# Designing an antibody against a BolA family protein

Target, a BolA family protein: MTIDDQIKDNIRQAIPDAQIEVAGNGRHFSITVISSEFEGKRPLAKQQLVYSAIAPLMAGLDAPVHAVDSLKTLTPSS

Starting antibody Fv, numbered sequentially along each chain: VH: QVQLKQSGPGLVQPSQSLSITCTVSGFSLTLYWVHWVRQSPGKGLEWLGVIDQGGGTKYNTPFTSRLSINKDNSKSQVFFKMNSLQSNDTAIYYCARSDLYQRAYLDYWGQGTLVTVSA VL: DILLTQSPVILSVSPGERVSFSCRASQSISNNVHWYQQRTNGSPRLLIKYASTLESGIPSRFSGSGSGTDFTLSINSVESEDIADYYCQQYLNDPMTFGAGTKLELK

In silico complex, binder last:
């Protein structure tokens, strides 16, 4: 299982309907999450929902995810 | 309010040890990483090492044999110790915090501790 | 180690002029370059993150651009408070490295 897949899996556990794109460069990742769960949430709350899900992958210096270089939390187009 | 306040010596004799305490406020050491960087006329800004939220450490290769970083989360203190100082270790030593998730840059810096190693 | 080469060593400008600082990486680092200002007797202050994103509280006269190996910090109208040394930095890979800096001075 790739680190990209682990990131997606962790996010889906917290946000089951999420459409997720992950791009990696070494241990740096850029993440886009599209979900209706973000509707009505403040920007910080949307980010916290995603960060809480991937926090286990970012624990410590040797963690598979060192840094999240970009996080986009979007609602679906209707 | 995020602050990093440094203590420590000003003048150190050759071959002695340097100890600096970085006391942080406005954030938790259980969440954020703290780096150490020094600045000298000869080498400019030089990364020395880092301590992560769990107490794990990594040191820049030239310093691995003589550098030790520790912390006490309950006291909000990070401890920097470097042994066997020589004249080319004369520098301003900084502690600095990396961002919680975008750990690629240092968003807050201590005031610096000038360390002079006598000839 | 990823080397960051800054040029020039010194920039001398008049107030109100536009100025640009160069940083070149020894290998591609995408947009993983960050810029700092350091005034005399001060600590480094984060200005720009990820090549072009302005840090909160930094004046809009500062901007950054570039990707890959070539990066630029710009001040579109220099003010006296901008007299400082400017450094680029990366931490895509260990060790974290900094450029040697560019000194900005007024004529």
């Amino acid at each position: 299982m790739t680190i990209d897949d682990q990131i997606k899996d962790n996010i889906r556990q917290a946000i089951p309907d999420a459409q997720i794109e992950v791009a990696g460069n070494g241990r740096h990742f850029s993440i886009t999450v599209i979900s209706s769960e973000f509707e009505g949430k403040r920007p910080l709350a949307k980010q916290q929902l995603v960060y809480s899900a991937i926090a286990p992958l970012m624990a410590g210096l040797d963690a598979p995810v060192h840094a999240v270089d970009s996080l986009k939390t979007l609602t679906p187009s209707s | 309010q995020v602050q990093l306040k440094q203590s420590g010596p000003g003048l150190v004799q050759p071959s002695q040890s340097l100890s600096i305490t970085c006391t942080v406020s406005g954030f938790s050491l259980t969440l954020y990483w703290v780096h150490w960087v020094r600045q000298s006329p000869g080498k400019g800004l030089e990364w020395l090492g880092v301590i992560d939220q769990g107490g794990g450490t990594k040191y820049n290769t030239p310093f691995t044999s003589r550098l030790s970083i520790n912390k006490d989360n309950s006291k909000s203190q990070v401890f920097f110790k470097m042994n066997s100082l020589q004249s080319n270790d004369t520098a301003i030593y900084y502690c600095a915090r990396s961002d919680l998730y975008q750990r690629a840059y240092l968003d807050y810096w201590g005031q610096g501790t000038l360390v002079t190693v006598s000839a | 180690d990823i080397l960051l080469t800054q040029s020039p060593v010194i920039l001398s400008v008049s107030p109100g002029e536009r100025v640009s600082f160069s940083c070149r990486a020894s290998q591609s680092i995408s947009n993983n370059v960050h810029w700092y200002q350091q005034r005399t007797n001060g600590s480094p202050r984060l200005l720009i993150k990820y090549a072009s994103t302005l840090e909160s509280g930094i004046p809009s006269r500062f901007s950054g651009s570039g990707s890959g190996t070539d990066f630029t910090l710009s001040i579109n109208s220099v003010e006296s408070e901008d007299i400082a040394d400017y450094y680029c930095q990366q931490y895509l890979n260990d060790p974290m490295t900094f450029g040697a800096g560019t000194k900005l001075e007024l004529k």

All structures and binding outcomes here are computed predictions, not laboratory measurements.

## Round 1

Q: Light-chain Asn32, in CDR-L1, hydrogen-bonds to target Asp69. Does changing asparagine 32 to histidine favour binding or disfavour it?

A: Disfavours it, by prediction, so the starting design remains the parent, the design each substitution builds on. No reliable bound structure emerges. The bulkier ring may be unable to meet Asp69 as the amide does.

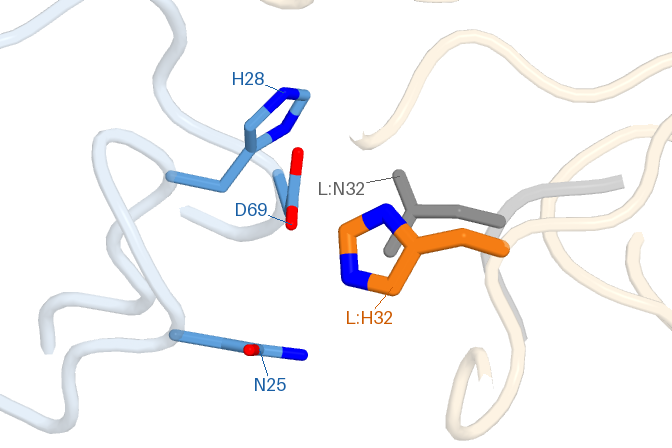
Light-chain asparagine 32 to histidine near target Asn25, His28 and Asp69, with the old side chain gray, the new one orange and target residues blue. The close-ups each come from a single predicted structure, whose polar contacts are dashed; the description keeps to bonds found in a majority of the models.

## Round 2

Q: Heavy-chain Tyr101, in CDR-H3, lies against the target's helical residues Tyr51 and Met58 and bonds backbone to backbone with target Val68. True or false: changing tyrosine 101 to isoleucine weakens predicted binding.

A: True, and the parent stays. Isoleucine keeps the backbone bond and packs against Tyr51 and Val68, but loses Met58. It probably lacks the reach of an aromatic ring.

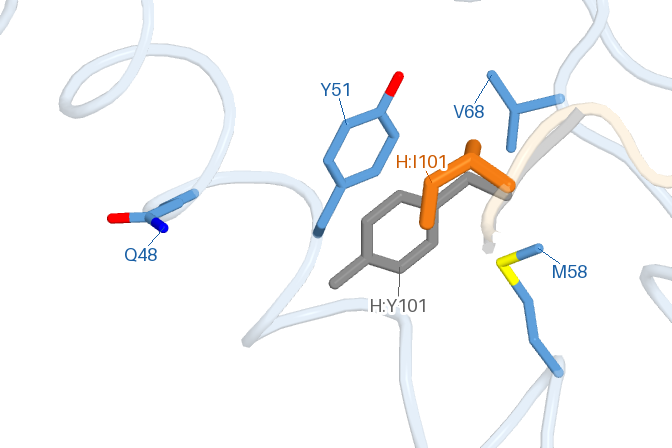
Heavy-chain tyrosine 101 to isoleucine, with target Tyr51, Met58 and Val68.

## Round 3

Q: Heavy-chain Asp52, in CDR-H2, rests against target loop residues Gly60 and Leu61 and hydrogen-bonds to the Leu61 backbone. How does aspartate 52 to leucine rate as a modification?

A: Very harmful to predicted binding, and it is dropped. The complex cannot be modelled with confidence. Leucine's side chain cannot accept a hydrogen bond, which probably leaves the target backbone without a partner.

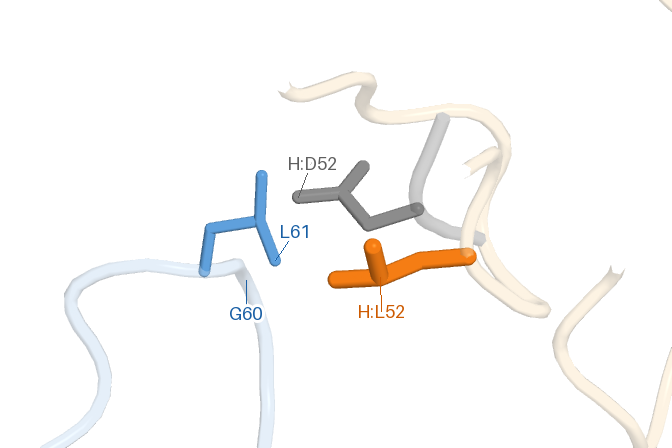
Heavy-chain aspartate 52 to leucine, with target Gly60 and Leu61.

## Round 4

Q: Heavy-chain Gln53, also in CDR-H2, only grazes target Met58, Ala59 and Gly60. What is the binding consequence of glutamine 53 to arginine?

A: Reduced binding is predicted, so glutamine stays. Arginine makes no lasting contact with the target. Its long, positively charged side chain seems to find no partner on this stretch.

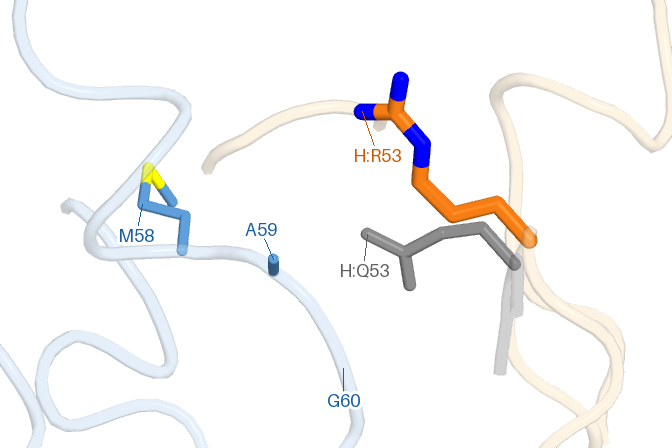
Heavy-chain glutamine 53 to arginine, with target Met58, Ala59 and Gly60.

## Round 5

Q: Heavy-chain Tyr101 covers target Tyr51 and Met58 while its backbone bonds to target Val68. Is the effect of tyrosine 101 to tryptophan on affinity positive, negative or null?

A: Positive, as computed, and this becomes the parent. Tryptophan keeps the same partners and the backbone bond. Its larger ring system plausibly buries more of the helix's hydrophobic surface.

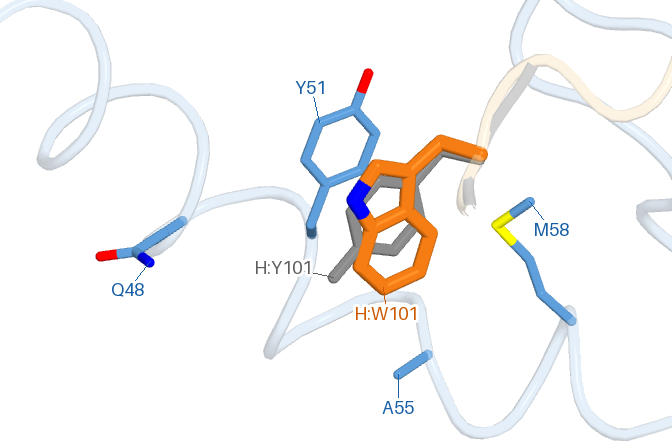
Heavy-chain tyrosine 101 to tryptophan, with target Tyr51, Ala55 and Met58.

## Round 6

Q: Heavy-chain Ala104, in CDR-H3, just brushes target His28. Does alanine 104 to serine favour binding or disfavour it?

A: Favours it, in the prediction, and serine joins Trp101 in the parent. It lightly touches target His28, Ala67 and Asp69. A small hydroxyl may suit these partly polar surroundings, though no new hydrogen bond to the target appears to explain the gain.

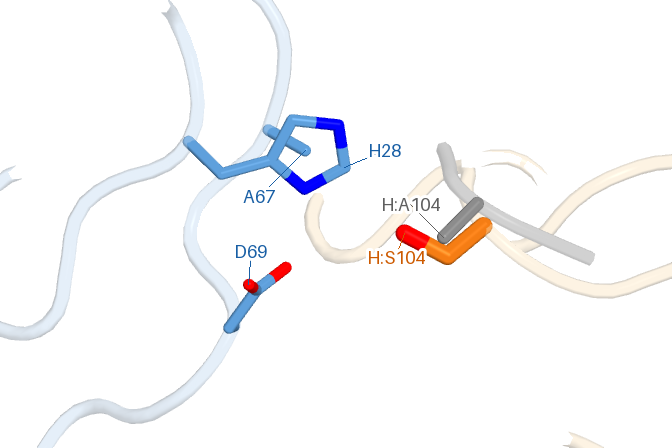
Heavy-chain alanine 104 to serine, with target His28, Ala67 and Asp69.

## Round 7

Q: Heavy-chain Trp33, in CDR-H1, packs against target Gly60, Leu61 and His66. True or false: after changing tryptophan 33 to phenylalanine, the antibody is expected to bind less well than the parent.

A: True, by a wide margin, so tryptophan stays. Phenylalanine holds only Leu61. Heavy-chain Asp52 also loses its contact with Gly60 and its bond to the Leu61 backbone, suggesting that the larger ring seats the target loop for other antibody residues too.

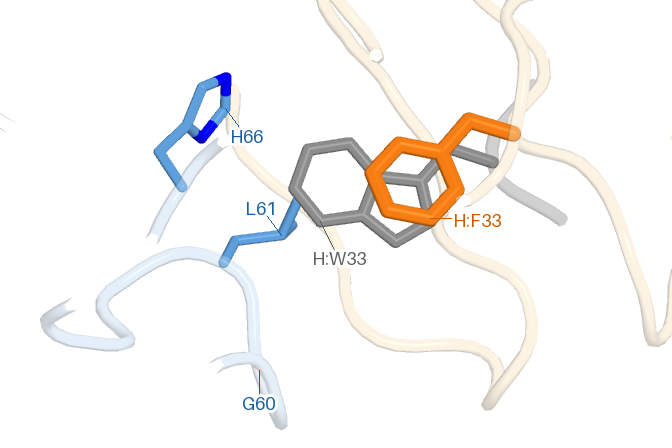
Heavy-chain tryptophan 33 to phenylalanine, with target Gly60, Leu61 and His66.

## Round 8

Q: Heavy-chain Arg103, in CDR-H3, lies against target Met58 and His66 and hydrogen-bonds to both backbones. How would you rate arginine 103 to histidine?

A: Most likely very harmful to binding, and it is not kept. The modelling yields no dependable complex. Histidine is shorter and has fewer hydrogen-bond donors, so it probably cannot bridge those backbone carbonyls.

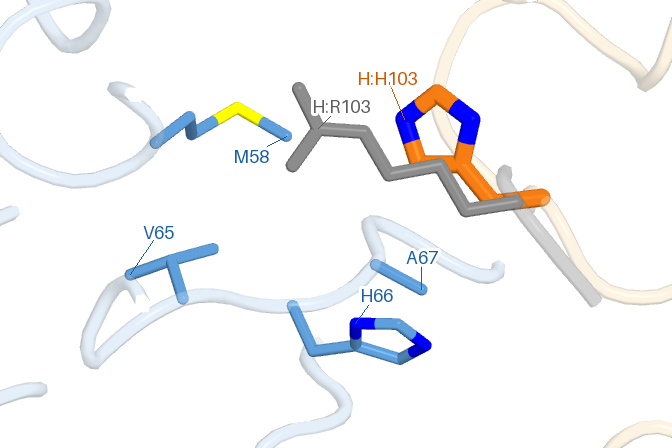
Heavy-chain arginine 103 to histidine, with target Met58, Val65, His66 and Ala67.

## Round 9

Q: Heavy-chain Val50, in CDR-H2, makes hydrophobic contact with target Leu61. In brief, what does valine 50 to tyrosine do to binding?

A: It sharply reduces predicted binding, and the parent is unchanged. The antibody's placement on the target becomes uncertain. Tyrosine may take up the space that Leu61 needs.

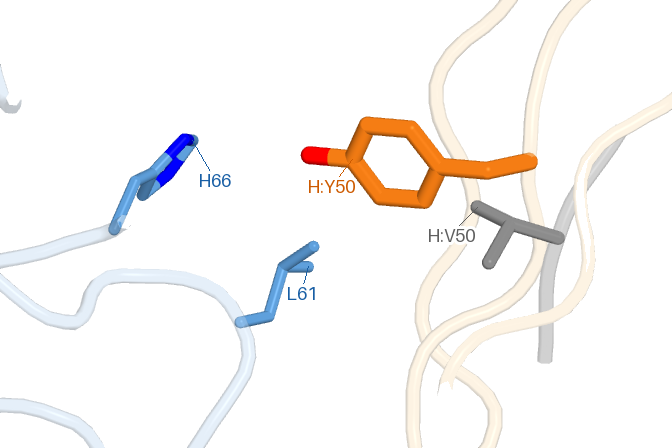
Heavy-chain valine 50 to tyrosine, with target Leu61 and His66.

## Round 10

Q: In the current parent, heavy-chain Trp101 lies across target Tyr51, Ala55 and Met58, with a backbone bond to target Val68. Is the effect of tryptophan 101 to phenylalanine on affinity positive, negative or null?

A: Negative, in the model, so tryptophan remains. Phenylalanine retains Tyr51, Met58 and the backbone bond but misses Ala55. Taken with tyrosine and isoleucine, this suggests that the helix rewards a broad aromatic face.

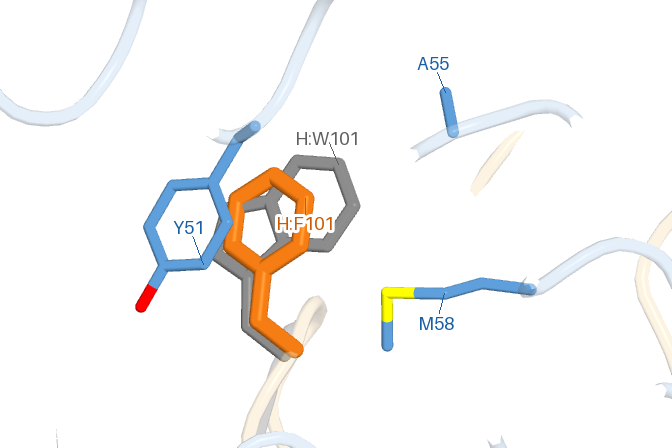
Heavy-chain tryptophan 101 to phenylalanine, with target Tyr51, Ala55 and Met58.

## Round 11

Q: Heavy-chain Ser104 sits in light contact with target His28, Ala67 and Asp69. Does serine 104 to leucine favour binding or disfavour it?

A: Strongly disfavours it, by prediction, and serine stays. No trustworthy binding arrangement is found. Both alanine and serine fit here, so leucine's bulk is the likely problem.

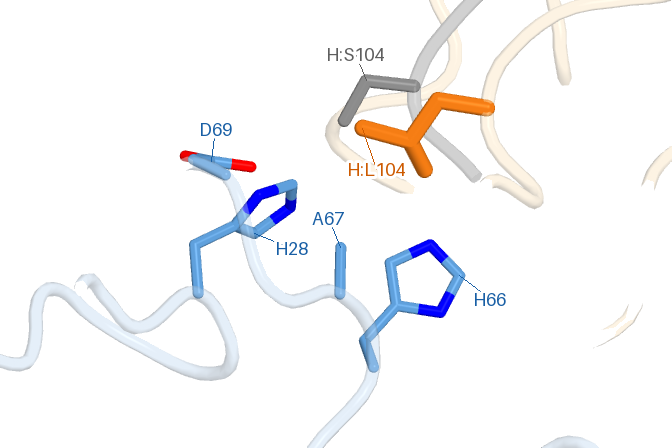
Heavy-chain serine 104 to leucine, with target His28, His66, Ala67 and Asp69.

## Round 12

Q: Light-chain Leu92, in CDR-L3, packs against the target's strand residues Asn25 and His28, and its backbone hydrogen-bonds to His28. True or false: leucine 92 to tyrosine lowers predicted affinity.

A: True, so leucine is retained. Tyrosine keeps those contacts and adds hydrogen bonds to the side chain and backbone of Asn25. Elsewhere, heavy-chain Lys58 gains contact with target Leu61, but heavy-chain Val50 loses it, and heavy-chain Trp33 and Asp52 lose target Gly60. The larger residue may shift the target, costing more at the loop than it gains at the strand.

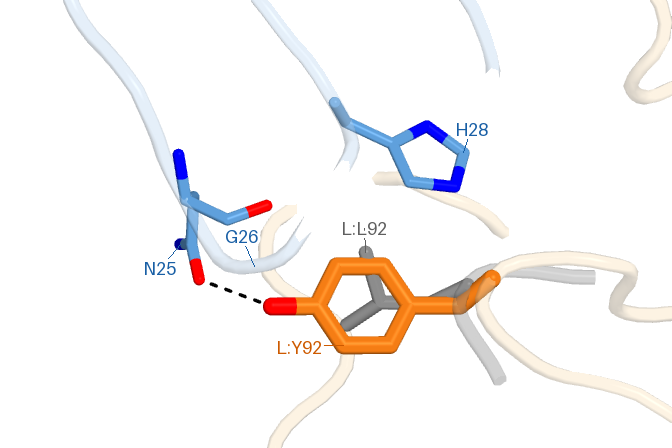
Light-chain leucine 92 to tyrosine, with target Asn25, Gly26 and His28.

## Round 13

Q: Light-chain Tyr50, in CDR-L2, both packs against and hydrogen-bonds to target Asp69. How does tyrosine 50 to histidine rate?

A: Most likely neutral for binding, so the parent keeps tyrosine. Histidine still lies against Asp69 but forms no hydrogen bond with it. The ring's packing may matter more than the hydroxyl's bond.

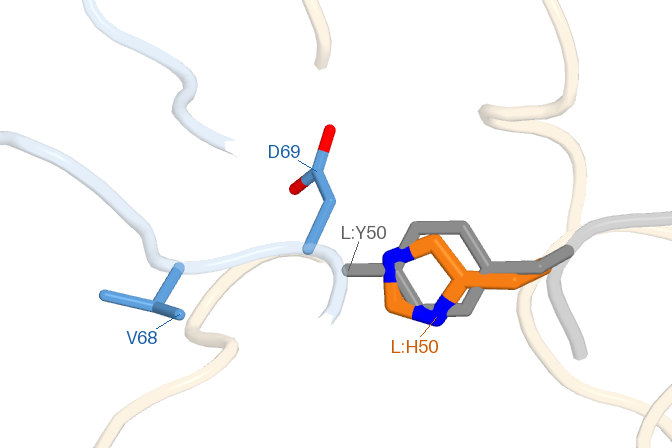
Light-chain tyrosine 50 to histidine, with target Val68 and Asp69.

## Round 14

Q: Heavy-chain Ser104 skims target His28, Ala67 and Asp69. What is the binding consequence of serine 104 to histidine?

A: Greatly reduced binding is predicted, and the substitution is discarded. The model settles on no convincing complex. Polar histidine fares poorly just as nonpolar leucine does, which points to size as the limit here.

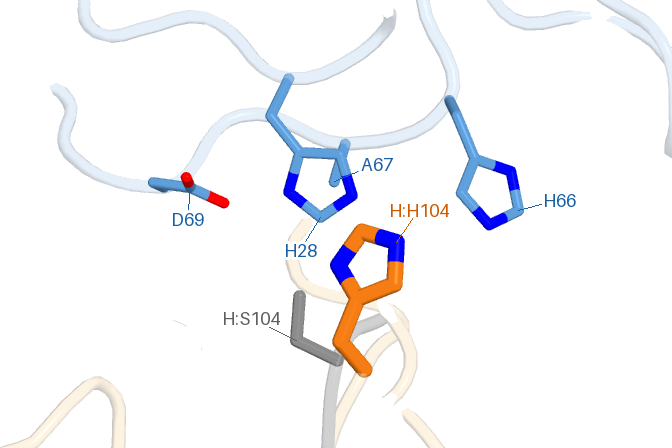
Heavy-chain serine 104 to histidine, with target His28, His66, Ala67 and Asp69.

## Round 15

Q: Light-chain Tyr50 meets target Asp69 with both its ring and a hydrogen bond. Is the effect of tyrosine 50 to asparagine on affinity positive, negative or null?

A: Strongly negative, as computed, so tyrosine stays. Asparagine hardly reaches Asp69, and light-chain Asn32 loses its own hydrogen bond to that residue. Since histidine is tolerated, a ring here probably helps hold Asp69 in position.

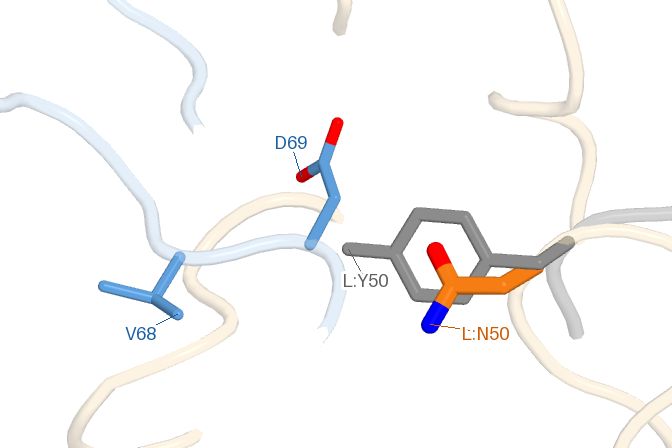
Light-chain tyrosine 50 to asparagine, with target Val68 and Asp69.

## Round 16

Q: Heavy-chain Gln53 has only glancing contact with target Met58, Ala59 and Gly60. Does glutamine 53 to glutamate favour binding or disfavour it?

A: Favours it, by prediction, and this becomes the parent. Glutamate hydrogen-bonds to the Gly60 backbone. A backbone NH probably pairs better with a carboxylate than with glutamine's neutral amide, and arginine's side chain cannot accept such a bond.

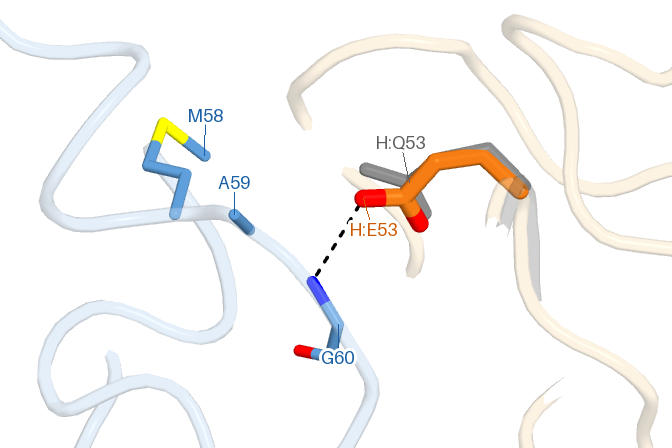
Heavy-chain glutamine 53 to glutamate, with target Met58, Ala59 and Gly60.

## What this target wants from a binder

The best design carries three heavy-chain substitutions: tyrosine 101 to tryptophan, alanine 104 to serine and glutamine 53 to glutamate. It is predicted to bind far better than the starting antibody, with a confidently modelled interface.

Final design: VH: QVQLKQSGPGLVQPSQSLSITCTVSGFSLTLYWVHWVRQSPGKGLEWLGVIDEGGGTKYNTPFTSRLSINKDNSKSQVFFKMNSLQSNDTAIYYCARSDLWQRSYLDYWGQGTLVTVSA VL: DILLTQSPVILSVSPGERVSFSCRASQSISNNVHWYQQRTNGSPRLLIKYASTLESGIPSRFSGSGSGTDFTLSINSVESEDIADYYCQQYLNDPMTFGAGTKLELK

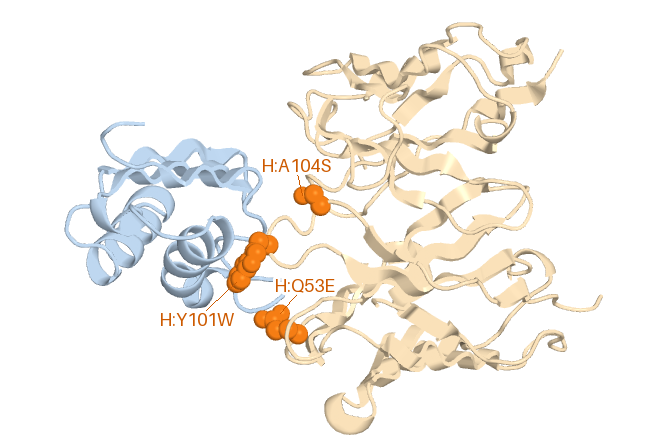
The whole final complex, with the target pale blue, the antibody pale orange and the side chains that differ from the start as orange spheres.

Around the target loop residues Gly60, Leu61 and His66, the predictions favour a large aromatic at heavy-chain 33 and a compact hydrophobic residue at heavy-chain 50. They also favour side chains that bond to the target's backbone: carboxylates at heavy-chain 52 and 53, and arginine at heavy-chain 103 to span Met58 and His66. Against the target helix at Tyr51 and Met58, tryptophan is the best residue tried at heavy-chain 101.

At target Asp69, the predictions favour asparagine at light-chain 32 and a ring, tyrosine or histidine, at light-chain 50. Nearby, heavy-chain 104 should stay small, preferably serine. At target Asn25 and His28, leucine is preferred to tyrosine at light-chain 92.

Other contacts persist but are untested: heavy-chain Lys58 forms a salt bridge with target Asp62, heavy-chain Gln102 bonds to the target Asp69 backbone, and light-chain Tyr91 meets target His28 and His66.

The predictions argue against bulk at heavy-chain 50 and 104, smaller side chains at heavy-chain 33 and 101, arginine at heavy-chain 53, and giving up the backbone bonds of heavy-chain 52 and 103. They also caution against adding hydrogen bonds at one edge of the interface at the cost of packing on the target loop.